The target is a CYTH domain-containing protein from the Parcubacteria group.

Target sequence: MIEKLVRGSEFVGEVKLDDVYYDTPDFVLMKQDKYLRRRNGQFEFKVSTELVINAPIAHYRELTSDGEIREELGLGRGDFEQTVKKAGYKPMVPIKTLRKKYKEGDFNIDIDSADFGHDVAEVELMVEKEEEVQEAVGRIKQFAFSKGFGGKSEEGIRGKVIEYLYRKNHAVYEEIVESWKRLEAAHLRSN

Starting nanobody, numbered sequentially rather than by an antibody scheme: QVQLQESGGGLVQAGGSLRLSCAASGSIFRFNLMGWYRQAPGKQRELVAHSFSNGGTDYADSVKGRFTISRDNAKNTVYLQMNSLKPEDTAVYYCNAYLFNPSLGFYDYWGQGTQVTVSS

Every structure and every verdict on binding here is predicted by computation, and none is measured.

What does P102->E in the binder's CDR3 do? This candidate outperforms the starting nanobody in silico and becomes the working design. Proline only grazes target K46, whereas glutamate forms a salt bridge with it. Giving that lysine a charged partner probably explains the gain.

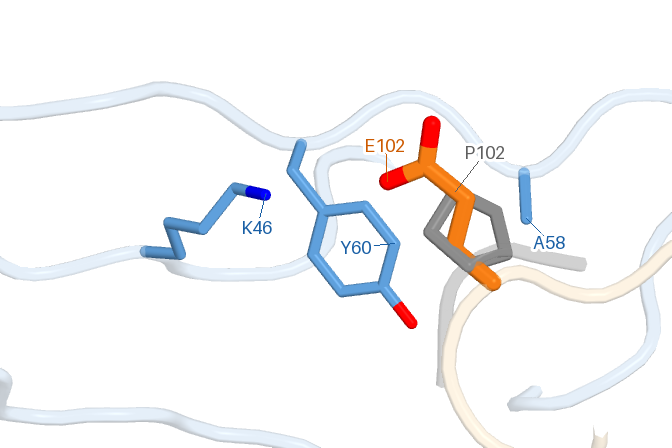
P102->E beside target K46 and Y60, with the old side chain gray, the new one orange and target residues blue. Only one of the repeated predictions is pictured each time, with dashes for its possible hydrogen bonds; some don't hold up in repeat predictions, and the text doesn't count them.

How does the neighboring swap N101->R fare? It underperforms the working design in silico and is dropped. Asparagine hydrogen-bonds to the backbone of target I53, while arginine pairs with target E184 instead. Binder F29, H50 and F52 also lose some packing, which may cost more than the salt bridge returns.

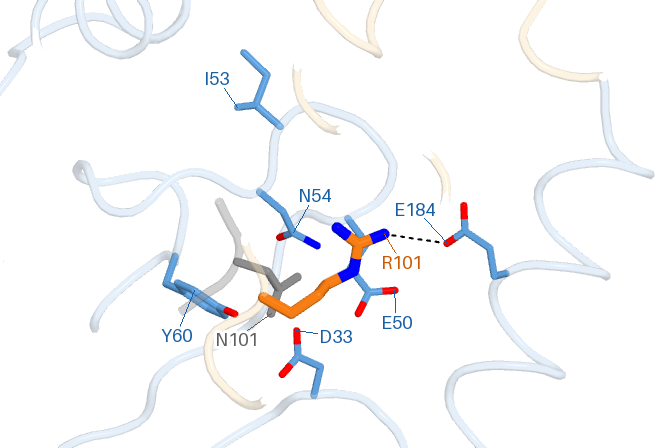
N101->R with target I53, N54 and E184.

What comes of R30->Y in CDR1? The candidate underperforms by a wide margin in silico, so R30 stays. The arginine forms a salt bridge with target E184, rests against target L188 and makes a backbone hydrogen bond to target N54. Losing its charge is a plausible cause, but the altered binder cannot be placed reliably, leaving tyrosine's contacts unknown.

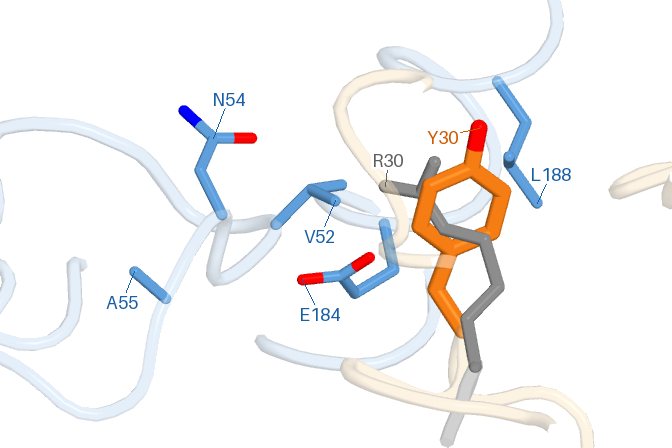
R30->Y with target N54, E184 and L188.

What if F29->I in CDR1 joins L99->Y and D108->A in CDR3? Together they underperform heavily in silico and are discarded. In the working design, binder F29 lies against target I53, N54 and W180, binder L99 hardly reaches target N54, and binder D108 forms a salt bridge with target K141. The swaps remove an aromatic contact and a charge pair while adding bulk at 99. No dependable complex emerges, and no single swap can be blamed.

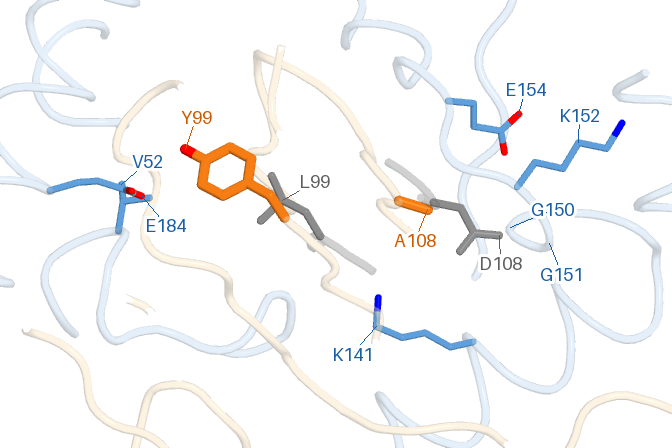
D108->A and L99->Y with target V52, K141, G150 and E184.

How do F106->M and Y107->F in CDR3 compare with the working design? The pair outperforms it in silico, and both are kept. Position 106 retains its backbone hydrogen bond with target I157. At 107, tyrosine contacts only target G156, while phenylalanine also reaches I157 and R158. A ring without the hydroxyl may lie better along this strand, though the flexible methionine could contribute too.

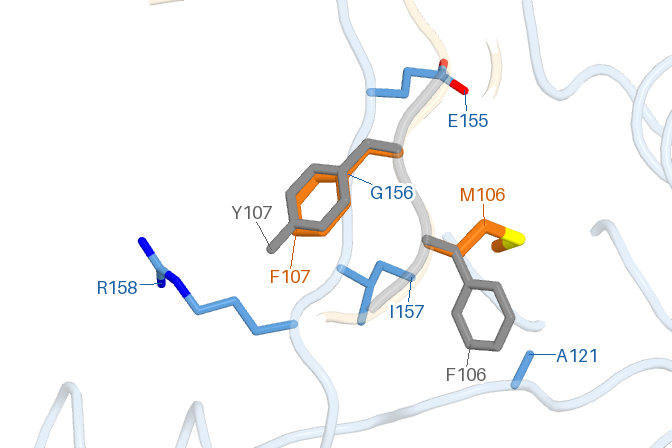
F106->M and Y107->F with target G156, I157 and R158.

What happens with S53->T and N54->H in CDR2, plus F107->K in CDR3? In silico this candidate underperforms badly, and none of it carries forward. Beforehand, binder S53 sits at the fringe of target N54 and Q134, and binder N54 touches target Q134. Lysine replaces the ring lying along target G156 to R158 and might be repelled by that arginine, but the modelled complex is too uncertain to show this.

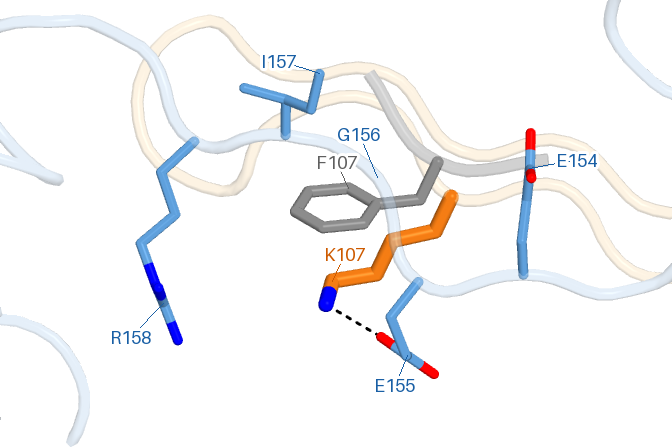
F107->K with target E155, G156, I157 and R158.

Where do I28->G in CDR1 and S53->L in CDR2 lead? They outperform the working design in silico and become part of it. Glycine gives up isoleucine's packing against target K181, while leucine gains a nonpolar contact with target P56. That contact may outweigh the loss, or glycine may let CDR1 settle differently; the two effects are not separated.

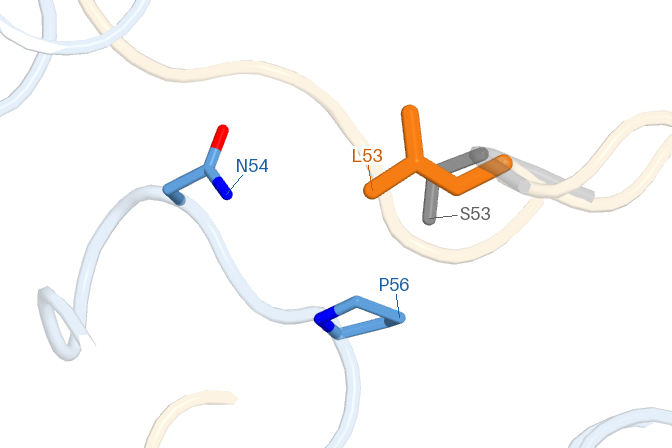
S53->L with target N54 and P56.

What is the effect of N101->V with S103->Y in CDR3? The candidate underperforms sharply in silico and is set aside. Binder N101 only brushes target I53 at this stage, but binder S103 hydrogen-bonds to target D33 and Y35 and sits against W180. Tyrosine may be too large for the serine's niche. That remains an inference, since valine arrives with it and the prediction yields no trustworthy arrangement.

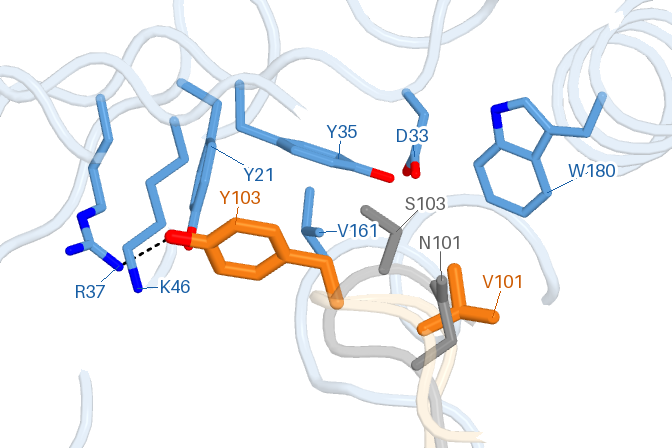
S103->Y and N101->V with target D33, Y35 and W180.

How does the design respond to F107->R and D108->N in CDR3? It underperforms greatly in silico, so neither swap stays. Arginine gains a salt bridge with target E155 but abandons the ring's packing along target G156 to R158. Asparagine loses the salt bridge to target K141, hydrogen-bonds to the backbone of target G150, and shifts its own backbone pairing from target E155 to E154. The new bonds apparently do not make up for disturbing this stretch.

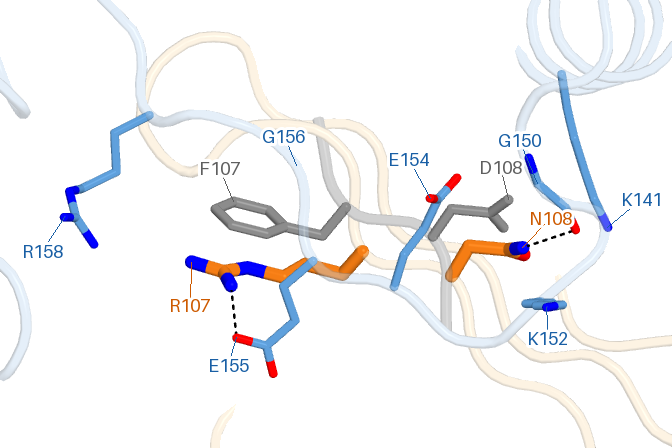
F107->R and D108->N with target K141, G150, E154 and E155.

What about F29->A in CDR1 with L104->Y in CDR3? This pair underperforms by a long way in silico and is rejected. Binder F29 nestles among target I53, V177, W180, K181 and E184, whereas alanine scarcely reaches E184. At 104, tyrosine still touches target W180 but loses leucine's backbone hydrogen bond with target G159. Either loss could account for the drop.

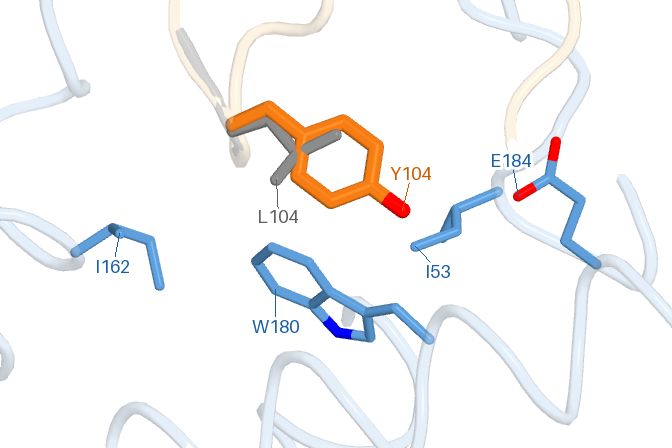
L104->Y with target I53, I162, W180 and E184.

What does Y98->F in CDR3 change? The candidate outperforms the working design in silico and replaces it. Tyrosine leans on target K141, while phenylalanine also reaches V137 and I140 on the same helix. This swap stands alone, so the gain follows from removing one hydroxyl, probably because the plain ring better suits this nonpolar patch.

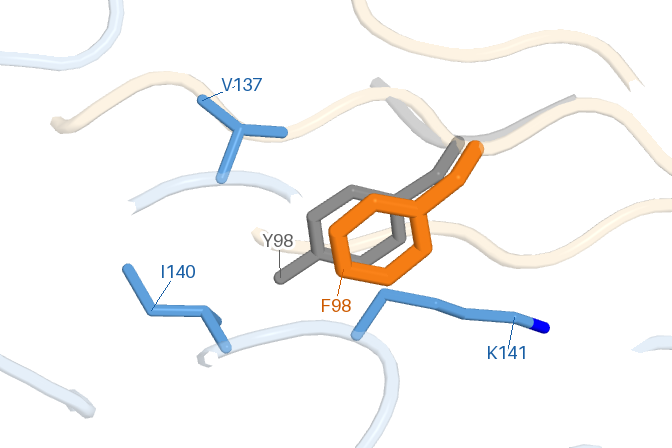
Y98->F with target V137, I140 and K141.

How do L33->Y in CDR1, H50->Y in CDR2 and D108->A in CDR3 fare together? They underperform severely in silico, leaving the working design unchanged. Binder position 33 still touches target K141, and binder Y50 gains a hydrogen bond to target Q142, which histidine only skims. Alanine at 108 keeps the backbone bond with target E155 but cannot form the salt bridge to target K141. That loss is a likely cause, though it is not isolated.

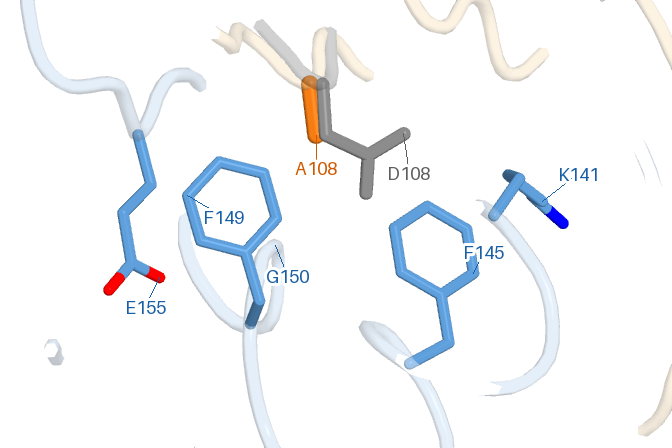
D108->A with target K141, F145, F149 and E155.

What follows from N32->H in CDR1? It underperforms in silico and is not kept. Histidine preserves asparagine's contact with target V137 and adds one with target N54, and packing increases elsewhere too. The contacts do not explain this result.

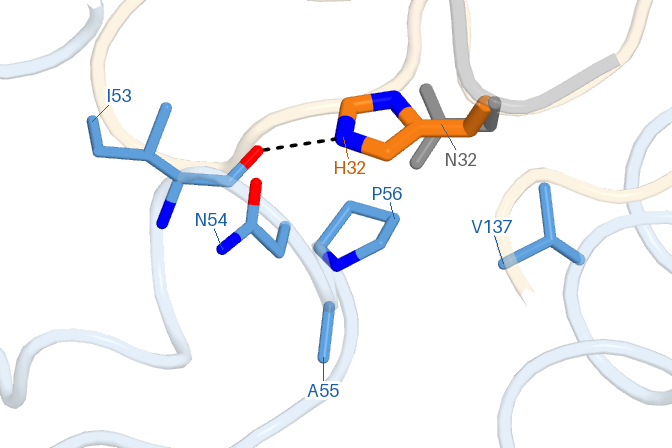
N32->H with target N54, P56 and V137.

What if M106->F and F107->Y restore the original residues at these CDR3 positions? The reversal underperforms in silico, so M106 and F107 remain. Methionine by now touches target L5, A144 and F149, of which phenylalanine keeps only F149. Tyrosine at 107 holds on to target G156 but loses R158. This agrees with the earlier comparison and suggests a closer fit for methionine and phenylalanine, again as a pair.

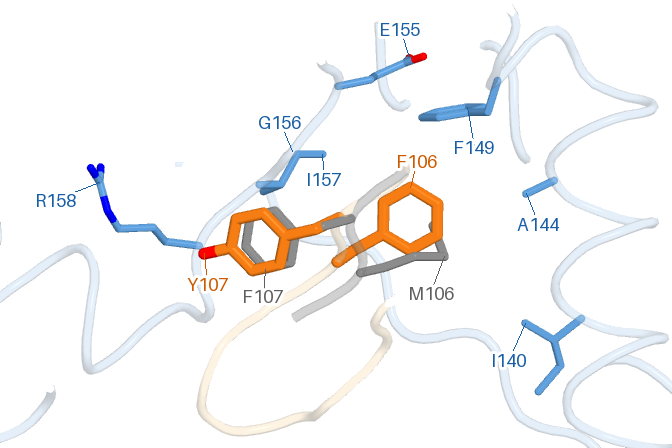
M106->F and F107->Y with target A144, F149, G156 and R158.

What do N32->D in CDR1 and F100->L and N101->R in CDR3 do together? This candidate outperforms the working design in silico, and all three swaps are adopted. Binder position 32 moves from target V137 to P56, and leucine keeps phenylalanine's contact with target I140. Arginine trades contacts with target I53 for packing against target N54 and a salt bridge with target E184. The same bridge forms when N101->R underperforms alone, so it cannot be the whole explanation. The accompanying swaps, or those adopted in between, may accommodate the arginine or offset its cost.

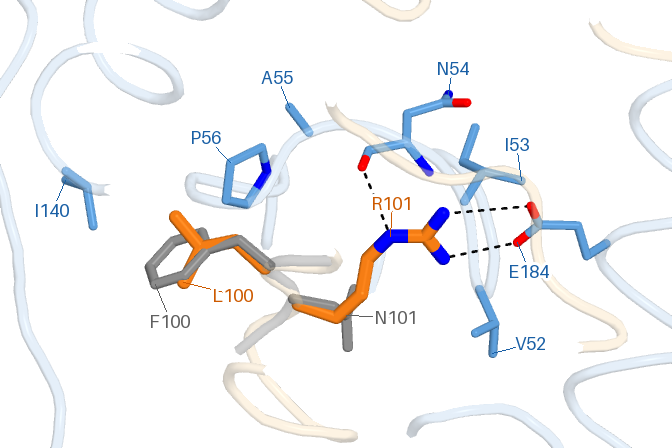
F100->L and N101->R with target I53, N54, I140 and E184.

That candidate is the best overall, far outperforming the starting nanobody in silico with a confidently predicted interface.

Final sequence: QVQLQESGGGLVQAGGSLRLSCAASGSGFRFDLMGWYRQAPGKQRELVAHSFLNGGTDYADSVKGRFTISRDNAKNTVYLQMNSLKPEDTAVYYCNAFLLRESLGMFDYWGQGTQVTVSS

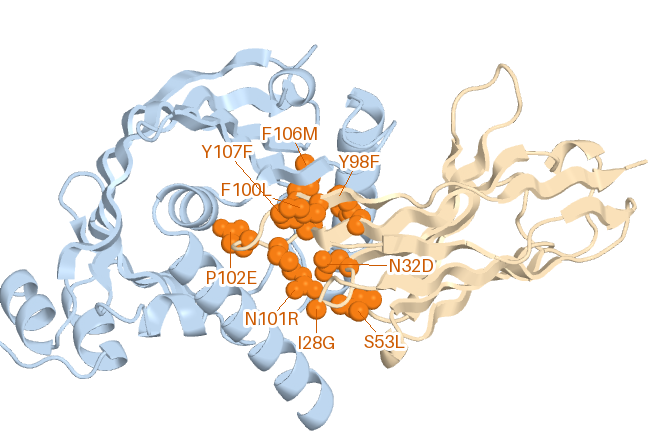
The whole final complex, with the target pale blue, the binder pale orange and side chains that differ from the start as orange spheres.

For this target, the predictions favor a CDR3 that combines backbone pairing with matched charges. Binder positions 104, 106 and 108 bond to the backbones of target G159, I157 and E155. Acidic side chains at binder 102 and 108 meet target K46 and K141, and a small hydroxyl group at 103 reaches target D33, Y35 and Y60.

Around these polar contacts, the predictions favor nonpolar packing: phenylalanine at binder 98 against the target's V137 to K141 helix, and methionine and phenylalanine together at 106 and 107. In CDR1 they favor keeping an aromatic ring at 29 and arginine at 30 against the target helix bearing W180 and E184. Binder Y37, F52 and W110 add support along target Q134 to F145, though none is varied. Binder G28 with L53, and D32 with L100 and R101, are favored only as groups.

The predictions argue against tyrosine at binder 30 and histidine at 32. On the less direct evidence of combined swaps, they also argue against shrinking 29, putting tyrosine at 103 or 104, placing a positive charge at 107, or removing the negative charge at 108.